# Fitting a helical minibinder to a bacterial GNAT family N-acetyltransferase

We start with a 64-residue helical minibinder, rich in arginine, lying against a largely acidic face of its target, a bacterial GNAT family N-acetyltransferase. Nothing here is measured in a lab: both the structures and the effect of each swap are computed predictions.

Here is the target: MDDVFAPLIDATWRSVFSGQRMLQDDPLLQLACSDDFDEGEDGMLLQPVVGPARALLRPALAARLQLHAQPHWTLPQLQLRLQQLGQRTHGADRVFYFPAAELAALAERPAPPYIRRLDPADAAAFNGFQASASEEDLDAAWVELDHWQVFGAFDGERLVAAGSMYPWSLDPALADMGVLTLPEARGRGHARQLVRAMAVSAQTAGLQPQYRCQLDNTASIITAERSGLRAFADWDTVLAVD

And here is the starting design: MDEEREFRRDMRQLMRRAYKAGIRSEARFARGVDWEDLRRRYPSVFDDLDFIEDLLDRLWRRMR

Here is the predicted structure of the unmutated complex.
Amino acid sequence: MDDVFAPLIDATWRSVFSGQRMLQDDPLLQLACSDDFDEGEDGMLLQPVVGPARALLRPALAARLQLHAQPHWTLPQLQLRLQQLGQRTHGADRVFYFPAAELAALAERPAPPYIRRLDPADAAAFNGFQASASEEDLDAAWVELDHWQVFGAFDGERLVAAGSMYPWSLDPALADMGVLTLPEARGRGHARQLVRAMAVSAQTAGLQPQYRCQLDNTASIITAERSGLRAFADWDTVLAVD
Amino acid sequence: MDEEREFRRDMRQLMRRAYKAGIRSEARFARGVDWEDLRRRYPSVFDDLDFIEDLLDRLWRRMR
């Protein structure tokens, strides 16, 4: 799938995976070391749809992996070695973006009238929306009225789906997002319309919209694809050993 | 059950505040939480530490 993403996206991921020292740089894997991890984290792994895999490791972990034991590594070989050492990962997220041409085309189409921006005056409707959602859905979706930009899908006066954007933790040039549709309103395209509206608004502000979900979240993957998003990479975090 | 619901809401709020304050790791978040206060307010929740660990993992995954 050779979608053309904005150059900023690949440049951001290269920067995020930049280390202090490159250990391998070939078509299969770009592997570097960095001390610039928060406690509890020892590395990151990236498997793009197109291009070399990337790994960024804390130097102590790189030493434990004994990377000198062979001249070249692949990402699957690193993952096997991590497992053999008892290093756990957080679990991969699939990361999605709109191709540049598709994002530009979306900006020329107005959202349906039932999709609109929310602000603090919508607190009553938003509180009702959250009260109607299950605790599991609220835990999983990070949709908050005090995020950078918030959008709602309305059925009459009732808020039945919402989405919100916030700066991505690793680089605020990318706007991460959450989306939640109440169970009774699912299957009607609300999540797709919210994702598209948020993406247009992010682009207008000069940011690239980013969608992420766990690999086993089939419903979210389908939503992303139907919205026009395309998979860019699978991204995982290596956790420190207890 | 009412304790579990209120605990989840408090945890979500604490994580939002931590994120706005620049905390970007679960370990740093957990160290900053007043666990004695939460145990006092929600004693039955602390009978199931696996629940607490699972909840922290789910909530924090969204914020990284």
């Amino acid at each position: 799938m050779d979608d053309v993403f904005a150059p900023l996206i690949d440049a951001t991921w290269r920067s995020v995976f930049s280390g202090q020292r490159m250990l391998q740089d070939d078509p299969l894997l770009q592997l570097a070391c960095s001390d610039d991890f928060d406690e509890g984290e020892d590395g990151m792994l990236l498997q793009p749809v197109v291009g070399p895999a990337r790994a960024l490791l804390r130097p102590a972990l790189a030493a434990r992996l004994q990377l000198h034991a062979q001249p070249h590594w692949t990402l699957p070989q690193l993952q096997l070695r991590l497992q053999q050492l008892g290093q756990r990962t957080h679990g991969a997220d699939r990361v999605f973006y709109f191709p540049a041409a598709e994002l530009a085309a979306l900006a020329e189409r107005p959202a349906p009238p039932y999709i609109r921006r929310l602000d603090p005056a919508d607190a009553a409707a938003f509180n009702g929306f959250q009260a109607s959602a299950s605790e599991e859905d609220l835990d999983a979706a990070w949709v908050e009225l005090d995020h950078w930009q918030v959008f709602g899908a309305f059925d009459g006066e009732r808020l039945v789906a919402a989405g919100s954007m916030y700066p991505w933790s690793l680089d605020p040039a990318l706007a991460d997002m959450g989306v939640l549709t109440l169970p009774e309103a699912r299957g009607r395209g609300h999540a797709r319309q919210l994702v598209r509206a948020m993406a247009v608004s992010a682009q207008t502000a000069g940011l690239q919209p980013q969608y992420r979900c766990q690999l086993d979240n089939t419903a979210s993957i389908i939503t992303a694809e139907r919205s026009g998003l395309r998979a860019f990479a699978d991204w995982d975090t290596v956790l420190a050993v207890d | 059950m009412d304790e579990e619901r209120e605990f989840r809401r408090d945890m979500r709020q604490l994580m939002r505040r931590a994120y706005k304050a620049g905390i970007r790791s679960e370990a740093r978040f957990a160290r900053g939480v007043d666990w004695e206060d939460l145990r006092r307010r929600y004693p039955s929740v602390f009978d199931d530490l696996d629940f607490i660990e699972d909840l922290l993992d789910r909530l924090w995954r969204r914020m990284r």

The binder's helix 1 offers positive side chains to the target's E135, D139, E144 and D146, while helix 2 rests by target E39. Helix 5 and the tail reach target D93, W142 and their neighbors. We compare each mutant with the parent sequence, meaning the best design so far.

## The tail and the acidic patches

Take R31Y+R64S. R31 forms a salt bridge with target E39, and the terminal R64 pairs with target D93, lies against W235 and hydrogen-bonds to T237. The swaps are expected to hurt. No reliable placement emerges, perhaps because both salt bridges go, though we cannot divide the blame.

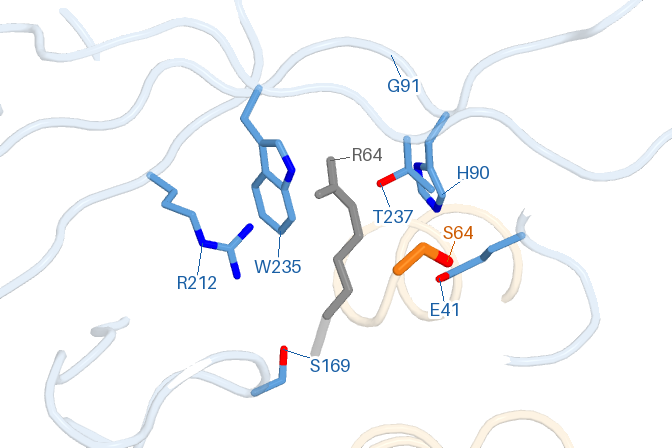
R64S is laid onto the parent's pose, with the old side chain gray, the new one orange, and target residues including W235 and T237 blue. In every panel, a dashed line is a polar contact in that particular model; some don't hold up in repeat predictions, and the text doesn't count them.

R58N changes a helix 5 arginine that pairs with target D139. This mutant is expected to be a weaker binder. Its position is uncertain, but asparagine may be too short to keep in touch with that acid.

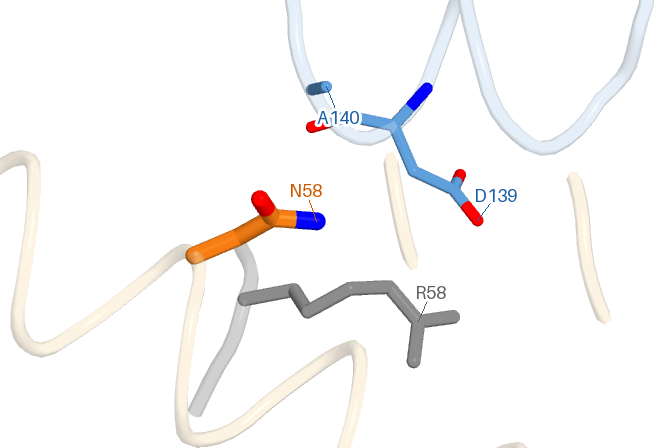
R58N is overlaid on the parent's pose beside target D139 and A140.

In R16H+A27P+R28K+R58K, R16 starts out against target W142 and E144, A27 against E39, R28 grazing D38, and R58 paired with D139. The combination is expected to hurt. With four swaps and no dependable pose, we cannot pin that on any one.

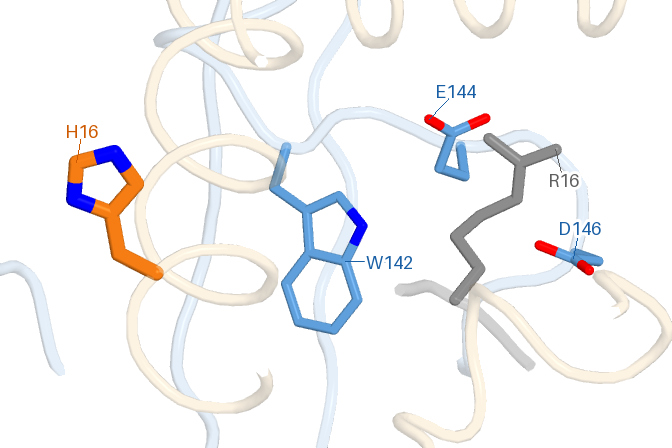
R16H is placed on the parent's pose near target W142, E144 and D146.

## Around the target's W142 and D139

Now consider Y19F+S25D+A27R+R58H. Y19, in helix 1, leans on target W142 and hydrogen-bonds to the P167 backbone, while S25, A27 and R58 meet target D38, E39 and D139, respectively. We expect a weaker binder. The new contacts are unresolved, although an aspartate beside target D38 could bring repulsion.

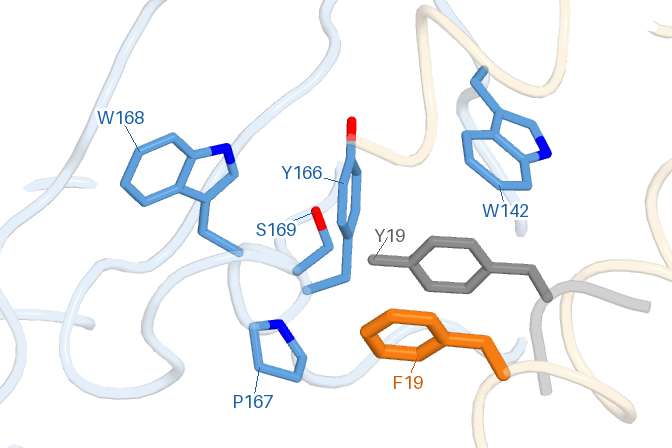
Y19F appears with target W142, Y166 and P167.

R16H+Y19W+A27P+Y42F replaces two residues lying on target W142, the alanine by target E39, and a loop tyrosine with no lasting target contact. Together they are expected to hurt. The complex is too uncertain to explain why, though a bulky tryptophan might crowd its neighbors.

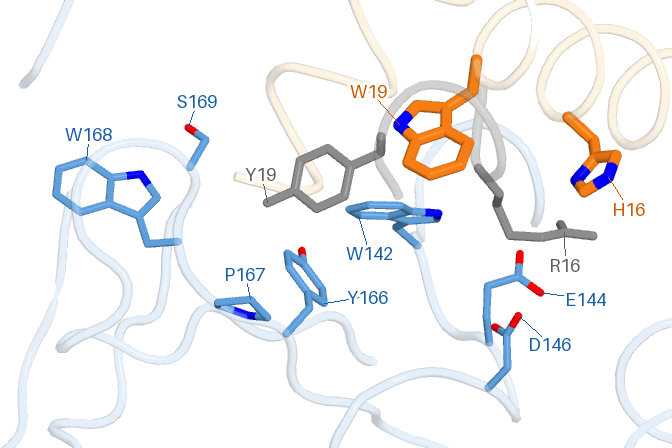
Y19W and R16H are set on the parent's pose near target W142, E144 and P167.

Y19F+M63F alters two residues that touch target W142, one from helix 1 and one from helix 5. This pair is expected to weaken binding. Without a trustworthy pose, the missing hydroxyl and the stiff ring replacing methionine both remain possible causes.

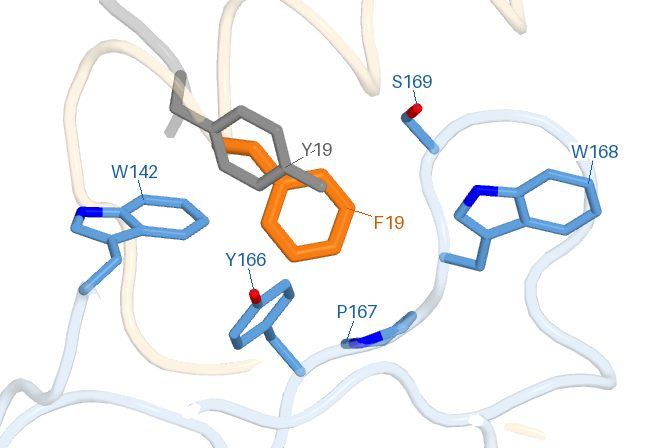
Y19F is shown beside target W142 and the stretch from Y166 to S169.

L59Y changes a helix 5 leucine resting against target D139. It is expected to help, and it joins the parent sequence. Tyrosine keeps that contact and adds a hydrogen bond to the same acid, which probably suits a carboxylate better than hydrocarbon alone. Elsewhere, binder R58 settles against target D139 and A140, and binder Y19 loses its backbone bond to target P167.

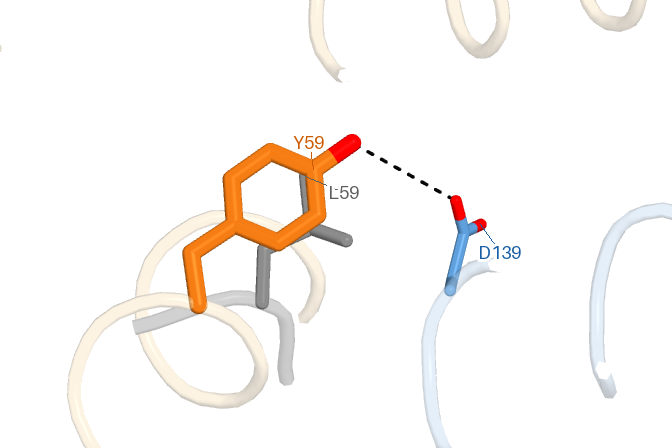
L59Y is drawn with target D139.

## Helix 1 and the end of helix 5

In R12N+K20R+E26A+R61A, R12 pairs with target E135 and D139, K20 pairs with D146, and E26 has no regular partner. R61 bridges to target D93 and bonds to the backbone of H90 and G91. This mutant is expected to be a much weaker binder. It finds no convincing placement, plausibly because two well-connected arginines disappear at once.

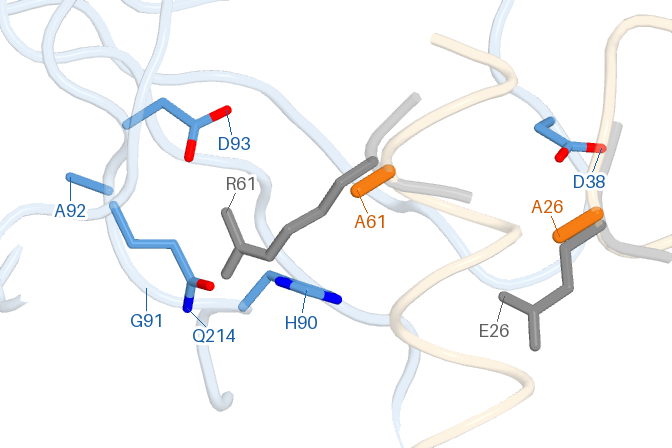
R61A and E26A are superimposed on the parent's pose with target D38, H90, G91 and D93.

R5Y+R16H stays within helix 1, where R5 touches target E135 and R16 forms a salt bridge with target E144. The swaps are expected to hurt. Y5 still touches target E135, and H16 lies on E144 while hydrogen-bonding to D146, but binder R58 and Y59 lose packing against target D139. That loosening, or shedding two positive charges near acids, may be the cost.

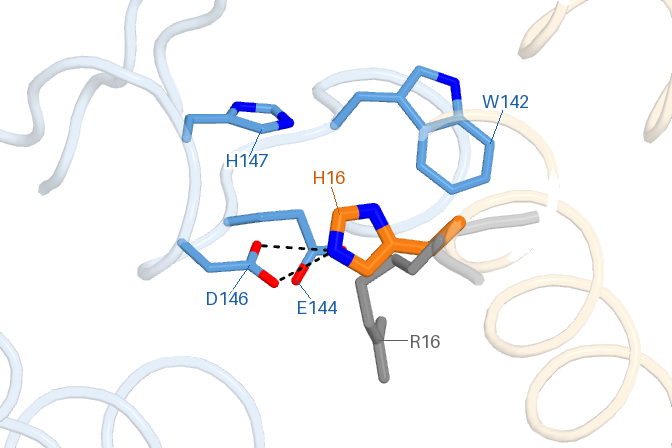
R16H sits among target W142, E144, D146 and H147.

Next comes Y19W+R24M+R61F+R64Q. Y19 contacts target W142, R24 brushes S169, and R61 and R64 both pair with target D93. This set is expected to hurt a great deal. We have no secure pose, but neither phenylalanine nor glutamine can form a salt bridge, so leaving that acid unpartnered is a reasonable suspect.

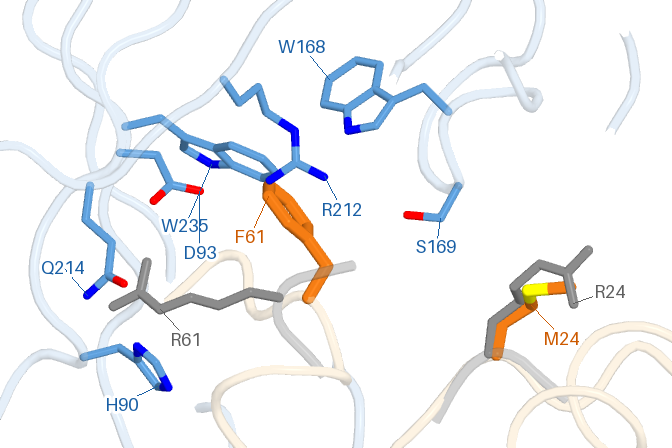
R61F and R24M are laid over the parent's pose near target H90, D93 and S169.

In E4R+R16H+A27P+R58Q, E4 has no stable target contact, R16 pairs with target E144, A27 meets E39, and R58 lies on D139 and A140. The mutant is expected to be a stronger binder, so all four swaps carry forward. H16 touches target E144 and bonds to D146, P27 rests on target E39 and G40, and Q58 still reaches target D139.

R4 finds no partner, but it may offset the positive charge lost elsewhere. Notice that R16H and A27P also occur in mutants predicted to be weaker, so no single swap earns the credit.

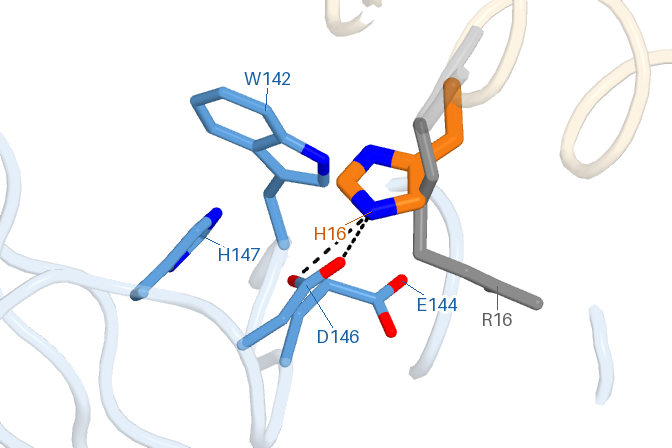
R16H is viewed with target E144 and D146, alongside W142 and H147.

R8W replaces a helix 1 arginine that runs along target E135 and E136 and pairs with D139. This one swap is expected to hurt badly. Tryptophan still touches target E135 and L138 and even hydrogen-bonds to D139, but the salt bridge is gone, as is the one between binder R12 and target E135. The acidic cluster seems to need a flexible positive side chain here.

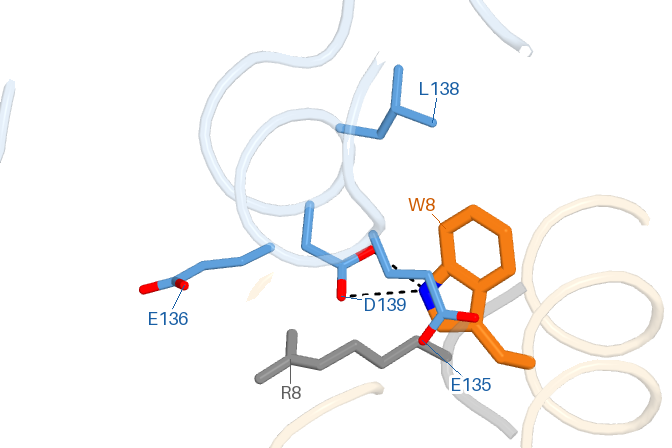
R8W faces target E135, E136, L138 and D139.

## Behind the interface and along helix 2

M15A trims a helix 1 methionine that makes no consistent contact with the target. We expect a weaker binder. Alanine makes none either, while binder Y59 gains contacts with target D139 and binder M63 loses a backbone bond to target S169. Those shifts offer no clear explanation; methionine may support the binder's own fold.

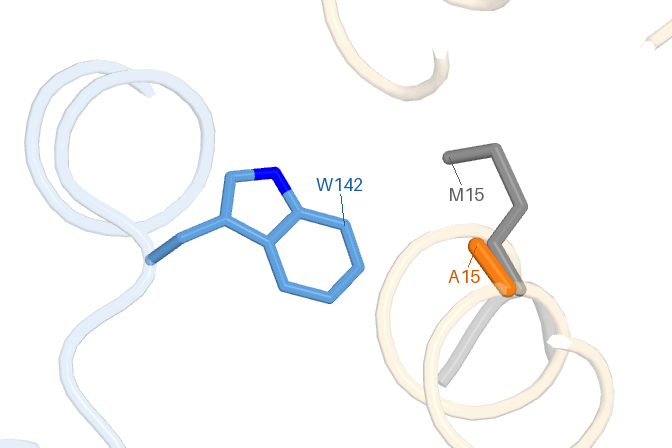
M15A is pictured with target W142.

In R9H+R24S+R28I+M63Y, R9 forms a salt bridge with target E135, R24 and R28 skim D38 and E39, and M63 meets target W142 and S169. These swaps are expected to hurt. S24 gains a hydrogen bond to target D38, I28 stays peripheral and Y63 keeps methionine's contacts, but H9 hardly reaches target E135. The lost salt bridge may matter, though it is not tested alone.

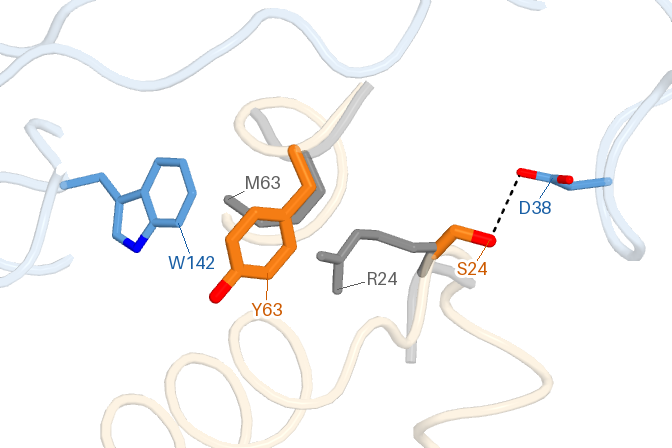
M63Y and R24S are displayed with target W142 and D38.

R28E+F29L changes neighbors in helix 2, where R28 only grazes target E39 and F29 has no persistent target contact. The pair is expected to help, and both swaps are kept. Neither new residue holds on to the target. Farther away, binder Y59 regains its bond to target D139 and binder W60 meets target E41, while a few other helix 5 contacts lapse. The local contacts do not explain the gain, which might reflect a shift in how the helices sit together.

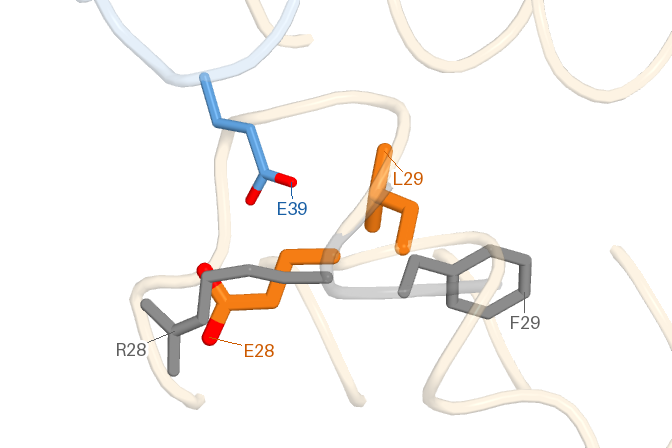
R28E and F29L are seen with target E39.

## The whole interface

That mutant is the best overall. It carries E4R+R16H+A27P+R28E+F29L+R58Q+L59Y, has a confidently predicted interface, and is expected to be a much stronger binder than the starting design.

Its sequence is: MDERREFRRDMRQLMHRAYKAGIRSEPELARGVDWEDLRRRYPSVFDDLDFIEDLLDQYWRRMR

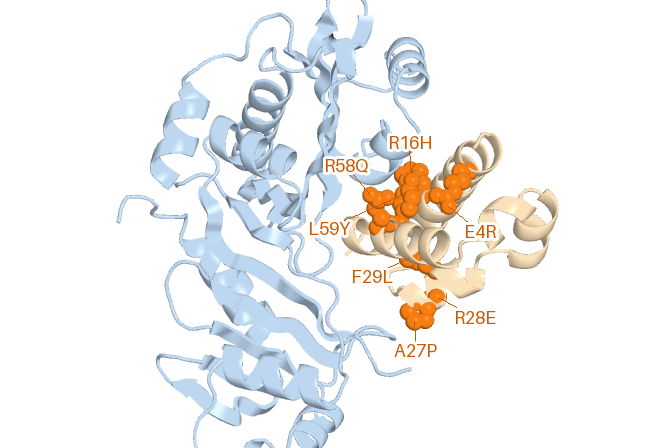
The final complex shows the target in pale blue and the binder in pale orange, with side chains changed from the start as orange spheres.

So what does this target want? The predictions favor positive side chains placed directly against its acids: binder R8, R9 and R12 at target E135 and D139, K20 at D146, and R31 at E39. They also favor an arginine-rich end, with binder R61 at target H90 and D93, R62 at Y166, and R64 at E41 and T237. Of these, only R8 is tested alone.

Beside target D139, they favor a hydrogen-bonding tyrosine at binder position 59, while binder Y19 and M63 cover target W142. In suitable company, the binder can carry histidine at 16, proline at 27 and glutamine at 58. The predictions argue against tryptophan at 8, shortening M15 to alanine or R58 to asparagine, and combinations that strip away R61 or R64.